# Redesigning a minibinder against DNA protection during starvation protein 1

Our target was DNA protection during starvation protein 1, from Bacillota.

Target sequence: MEKLIEQLNAYMANLAVLHRKLQNYHWNVTGPQFFTLHAKLEEYYTHVNEGIDVVAEEILKLQGEPLGTMASYLKIATLKEAENKKISADAVVKSVIADFTTMKKQICDIKAAADAANVYEVSTMADDFIAEYSKAIWMLRQSQE

Starting binder: MAFEDMSFRQQKDEIIDAAWLAYVHAKKNGADPDILDRLAYVIHEIFDALRRIERERRRRAHR

Structure prediction before any mutation:
Amino acid sequence: MEKLIEQLNAYMANLAVLHRKLQNYHWNVTGPQFFTLHAKLEEYYTHVNEGIDVVAEEILKLQGEPLGTMASYLKIATLKEAENKKISADAVVKSVIADFTTMKKQICDIKAAADAANVYEVSTMADDFIAEYSKAIWMLRQSQE
Amino acid sequence: MAFEDMSFRQQKDEIIDAAWLAYVHAKKNGADPDILDRLAYVIHEIFDALRRIERERRRRAHR
Repeated sequence: MEKLIEQLNAYMANLAVLHRKLQNYHWNVTGPQFFTLHAKLEEYYTHVNEGIDVVAEEILKLQGEPLGTMASYLKIATLKEAENKKISADAVVKSVIADFTTMKKQICDIKAAADAANVYEVSTMADDFIAEYSKAIWMLRQSQE
Repeated sequence: MAFEDMSFRQQKDEIIDAAWLAYVHAKKNGADPDILDRLAYVIHEIFDALRRIERERRRRAHR
């Protein structure tokens, strides 16, 4: 149980960094796809932000303590922040696909740990995240083909 | 779930997803750049209107 709570906090830290990163891209994306990607990025950071609360509440239900400061998130997150500058639509798409792939792998590992511990609610939560990442990656790849 | 049974946020997400697919598929199929620019602008206007409606609903709900 302690190990699963540690994994959930690490995942939540990456969600927090990802939330800021997606919103940074939402402001800074340039080029022909600006209008469409601007809308998609807002959809994504909204969902990621809601996901943070979902994960924190699962940690609380497991009688763990969710991390709640940006400093603690940055200390343990593996995702890289976006730079404070304009970025092309193609670069945003590549970056977001890579990050969603990383997040999908991380939550798949959490699902495996939850299943092994018979923590069914966390496993169900993980399935929801996995489905959203899979859809988002597919959607974004449509712009690259 | 039928579109009319969705929450407002779910309806907004469905519209944005459809608009994204329409835009990227038109681009892949070689649509005129001027037509793609107009499509992107229309999508932006729809998204902006939906954001304004969502903000109004949140103000009424006092969340």

Every structure and effect described here came from computational prediction rather than measurement.

## Trial 1: D13A+D17N+Y23W

The D13A+D17N+Y23W mutations were predicted to compromise affinity, so the starting design remained our baseline, the best so far. Look at what the binder's first helix gave up. D13 had hydrogen-bonded to target H47, D17 had formed salt bridges with target K40 and K135, and Y23 had hydrogen-bonded to the backbone of target P32. Removing the acids may have cost more than it relieved in repulsion from target E43, but the mutant could not be placed reliably.

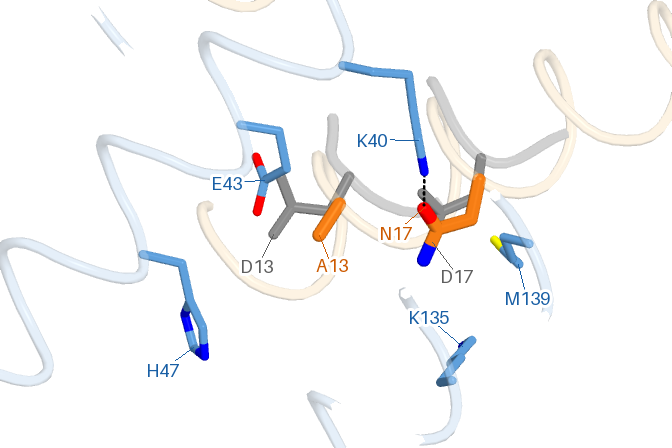
D17N and D13A with target K40, E43, H47, K135 and M139; old side chains are gray, new ones orange and target residues blue. These views use one predicted model apiece and draw its polar contacts as dashes; the description keeps to bonds found in a majority of the models.

## Trial 2: A40D

With A40D in place, the target was predicted to be engaged better than by the baseline. This alanine on the second helix had simply rested against target F35. Aspartate kept that contact, reached target Q33, and hydrogen-bonded to the target's T36 side chain and the backbone of F34, F35 and T36. Those residues begin a helix, where exposed amides welcome a negative charge, so the aspartate probably acted as a cap. Binder Y23 lost touch with target T36, but A40D was carried forward.

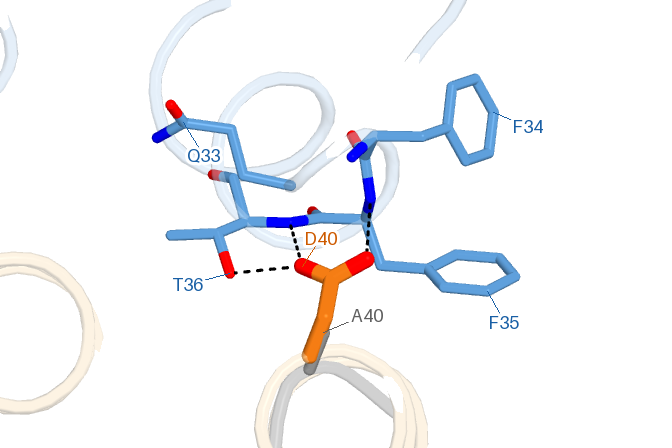
A40D with target Q33, F34, F35 and T36.

## Trial 3: R51Y

The forecast for R51Y was no real change in affinity. R51, on the second helix, had formed a salt bridge with target E42 at the start, but only grazed it in this baseline. Tyrosine found no lasting partner, so apparently little was lost or gained. Arginine stayed.

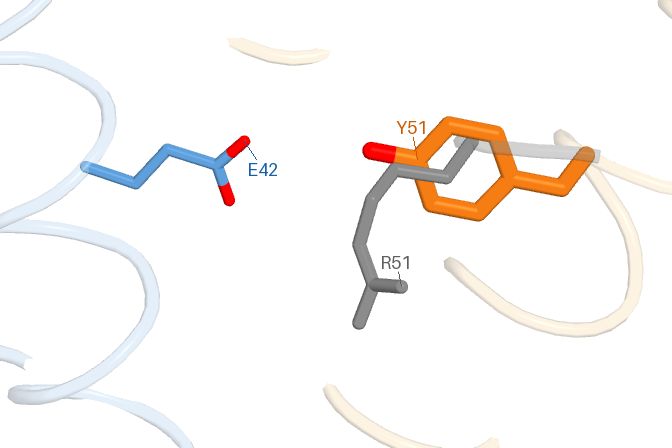
R51Y with target E42.

## Trial 4: V24A

Due to V24A, the predicted interaction was reinforced, and the mutation joined the baseline. Valine on the first helix had leaned on target Q142 and S143, while alanine touched only Q142. The contacts alone did not explain the gain. Perhaps the smaller residue eased crowding, or its preference for helices helped.

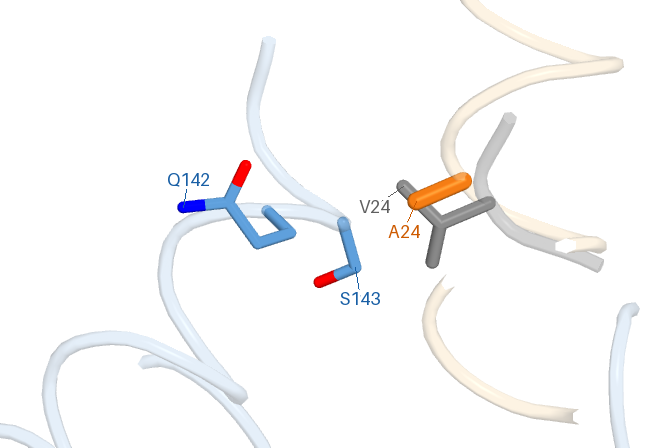
V24A with target Q142 and S143.

## Trial 5: Y41R

The Y41R mutation was predicted to spare affinity and was not kept. Tyrosine on the second helix had lain against target F35, which arginine merely brushed. That suggests an aromatic ring was dispensable here.

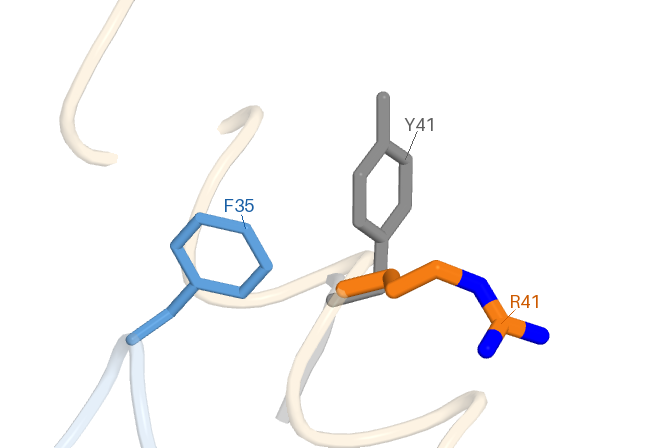
Y41R with target F35.

## Trial 6: L21R+Y23F+K28L

With L21R+Y23F+K28L in place, modelled engagement was far worse than for the baseline, which stood. Along the first helix, L21 had nestled against target W138, M139 and Q142, Y23 against target Q33, and K28 against target E145. Putting a charge on that largely hydrophobic patch under position 21 was a plausible culprit. But the mutations came together, and there was no trustworthy arrangement of the complex to inspect.

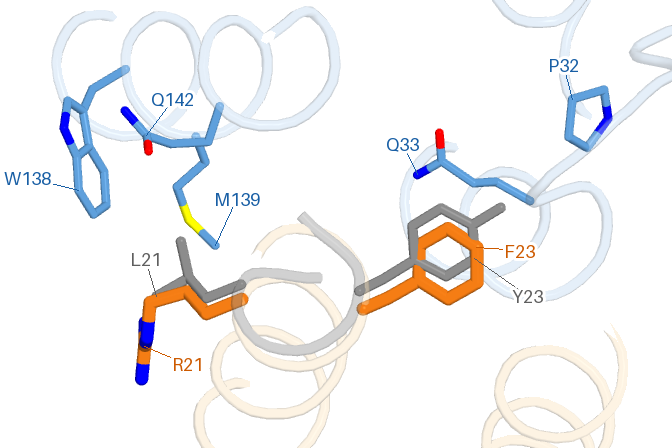
L21R and Y23F with target P32, Q33, W138, M139 and Q142.

## Trial 7: K12I+I16F+A24M

The prediction flagged K12I+I16F+A24M for a large affinity loss, and the set was dropped. On the first helix, position 12 had no stable contact either way. F16 met target T36, A39 and K40, as isoleucine had, and M24 reached target S143 as well as Q142.

Now notice binder W20, between them. It gained a hydrogen bond to target Q33, but lost its packing on target Q33 and L140 and its bond to the target's M139 backbone. Bulkier neighbours may have unseated it. A new salt bridge from binder E14 to target K135 did not compensate.

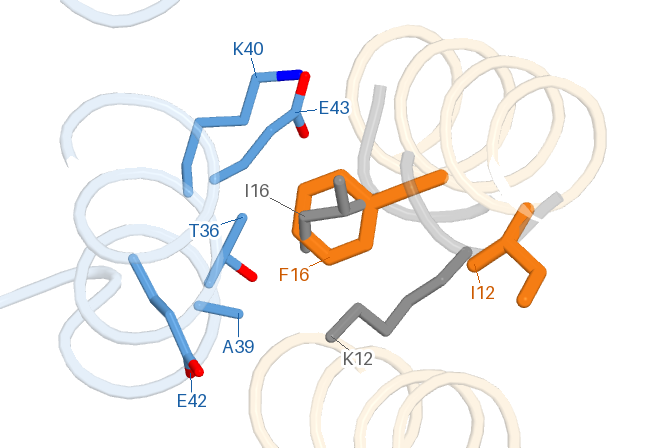
I16F and K12I with target T36, A39, K40, E42 and E43.

## Trial 8: W20F+H44G+R51K

W20F+H44G+R51K reinforced the computed interaction and gave us a new baseline. On the first helix, F20 still sat against target T36, K40, M139, L140 and S143, giving up tryptophan's contacts with target Q33 and L37 and its backbone hydrogen bond. On the second, G44 largely released target F35, while K51 formed a salt bridge with target E42, where arginine had lacked a steady partner. Binder I16 also let go of target A39. The smaller ring or the restored charge pair could have helped, but neither was tested alone.

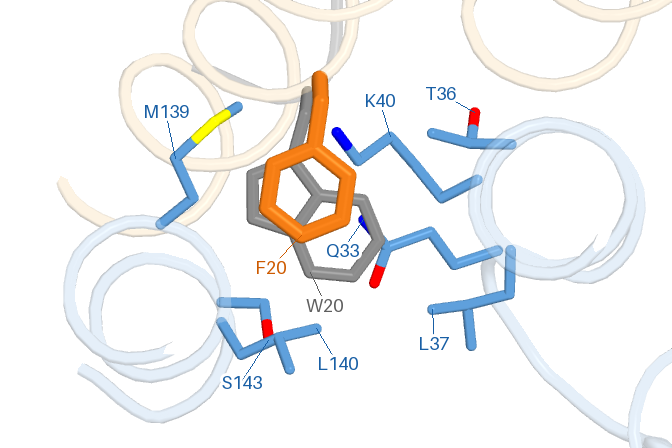
W20F with target Q33, T36, L37, K40, M139, L140 and S143.

## Trial 9: Y41R+F47Y+D48E

The Y41R+F47Y+D48E mutations, all on the second helix, boosted predicted affinity and were kept. Y47 preserved phenylalanine's packing against target A39 and E42 and added a hydrogen bond to E42. R41 rested on target F35 as tyrosine had, position 48 stayed unengaged, and binder I16 regained target A39. Since Y41R alone had been neutral earlier, the new hydroxyl was the most tempting explanation, though an unproven one.

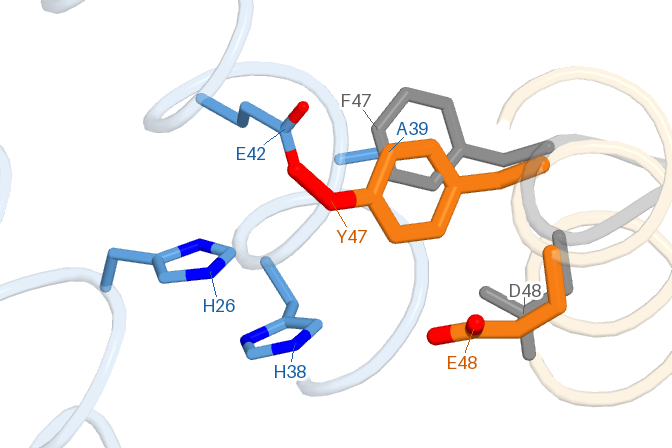
F47Y and D48E with target H26, H38, A39 and E42.

## Trial 10: I16L+V42A+R63Q

With I16L+V42A+R63Q in place, the target was expected to be engaged about as well as by the baseline, which stayed. I16 had packed against target A39 and K40, whereas leucine only skimmed K40. Binder positions 42, on the second helix, and 63, at the tail, had no regular contact before or after. Binder K28 picked up a salt bridge with target E145, without net benefit.

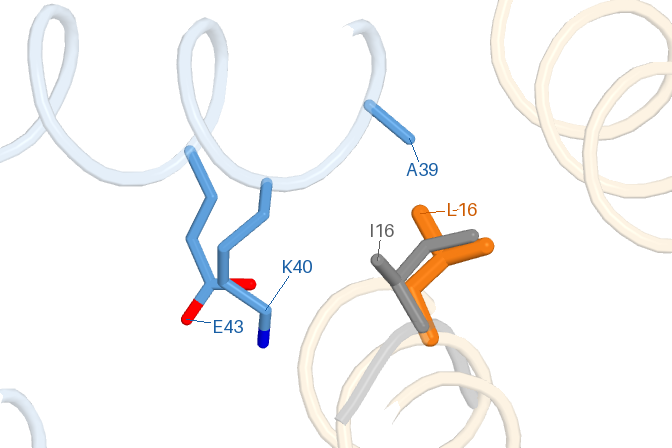
I16L with target A39, K40 and E43.

## Trial 11: I16L

For I16L alone, the forecast was again essentially unchanged affinity. Leucine made only glancing contact with target A39 and K40, so isoleucine's closer packing seemed to count for little. The baseline kept I16.

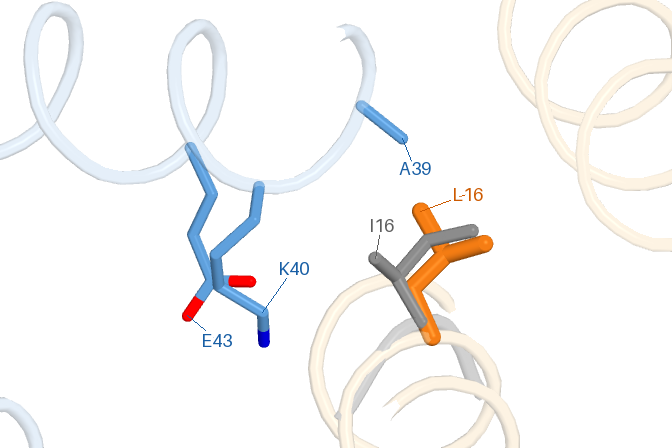
I16L with target A39, K40 and E43.

## Trial 12: R9Y+D17F+K51L

Due to R9Y+D17F+K51L, the predicted interaction was severely undermined, and the set was discarded. Salt bridges vanished from both helices: R9 to target E50, D17 to target K40 and K135, and K51 to target E42. Y9 found no partner, F17 met target W138, and L51 met target E43. The binder shifted, with K12 and Y47 now bonding to target E43 and D13 losing target H47. Together, those charge pairs had probably held it in register.

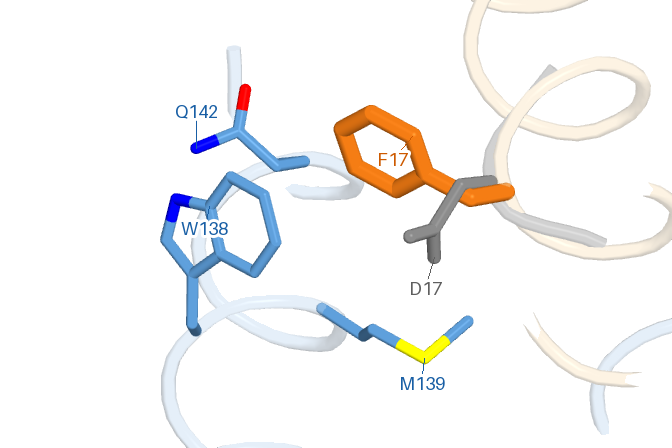
D17F with target W138, M139 and Q142, the old binder laid onto the new pose.

## Trial 13: I16L+A19L+E54L

The I16L+A19L+E54L mutations spared modelled affinity and were not retained. L16 again loosened the contact with target A39 and K40. Positions 19 and 54, on the first and second helices, made no consistent target contact in either form, so their added hydrophobic surface presumably had nothing to grip.

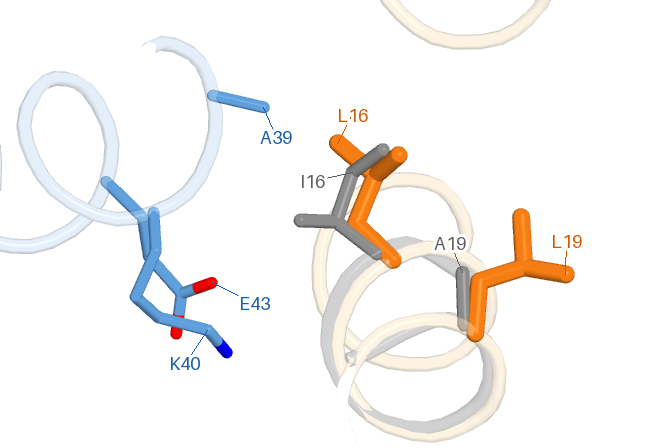
I16L and A19L with target A39, K40 and E43.

## Trial 14: M1R

With M1R in place, predicted engagement roughly matched the baseline, which was left alone. Neither residue at the binder's N-terminus held on to the target. The salt bridge between binder K28 and target E145 reappeared, again with no evident payoff.

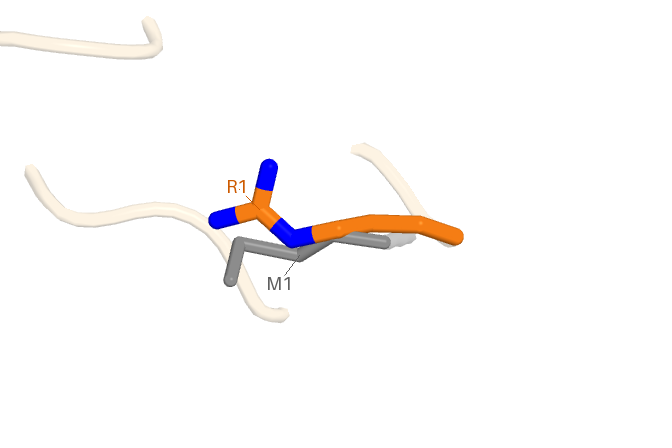
M1R, with no target residue close enough to draw.

## Trial 15: I16L+D40S+G44H

I16L+D40S+G44H was flagged for a large predicted affinity loss and rejected. S40 still touched target F35 but lost aspartate's whole hydrogen-bond network. H44 settled against target F35 as binder R41 left it, and L16 only brushed target K40. New contacts from binder E14 to target K135 and binder Y23 to target T36 brought no rescue. Recall that I16L alone was neutral and that earlier baselines carried H44. That made the missing cap the leading suspect.

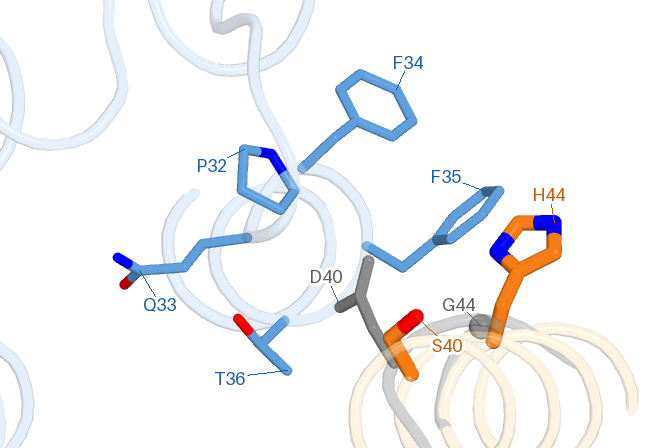
D40S and G44H with target P32, Q33, F34, F35 and T36.

## Trial 16: K12Y+D40E+Y47L

K12Y+D40E+Y47L sharply undermined the computed interaction, so the baseline stood. E40 kept aspartate's hydrogen bonds, so here we cannot blame a missing cap. L47 lost tyrosine's hold on target E42 and scarcely reached target A39, and Y12 lost lysine's faint contact with target E42. Binder R41 and K51 also stopped packing against target F35 and E42, respectively. The lost ring, the longer acid, or both may have been responsible.

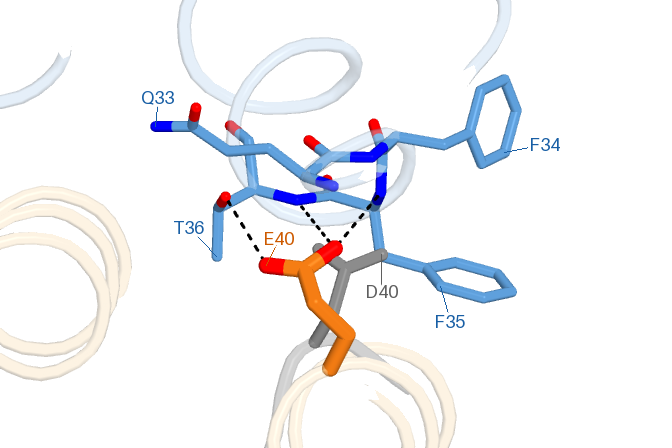
D40E with target Q33, F34, F35 and T36.

## What this target wanted

The best design came from trial 9 and was predicted to bind far better than the start, with a confidently modelled interface. It carried W20F+V24A+A40D+Y41R+H44G+F47Y+D48E+R51K.

Final binder: MAFEDMSFRQQKDEIIDAAFLAYAHAKKNGADPDILDRLDRVIGEIYEALKRIERERRRRAHR

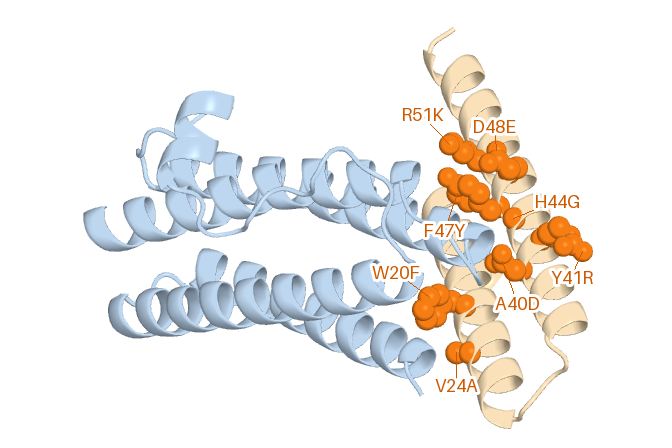
The final complex, with the target pale blue, the binder pale orange and side chains that differ from the start as orange spheres.

So what did the predictions favor? The clearest lessons came from single mutations: aspartate at binder position 40, apparently capping the target helix at F34 to T36, and a small alanine at 24 beside target Q142.

Combined mutations gave less direct evidence. They favored phenylalanine at 20 and leucine at 21 on the hydrophobic surface around target M139, and tyrosine at 47 facing target A39 and E42. They also favored matched polar partners: R9 with target E50, D13 with target H47, D17 with target K40 and K135, and K51 with target E42.

Binder position 16 tolerated isoleucine or leucine, position 41 tolerated tyrosine or arginine, and mutations away from the interface showed no clear benefit. The predictions argued against adding bulk at 16 and 24 together, and against combinations that put a charge at 21, traded salt bridges for hydrophobic residues, or gave up aspartate at 40 or the ring at 47.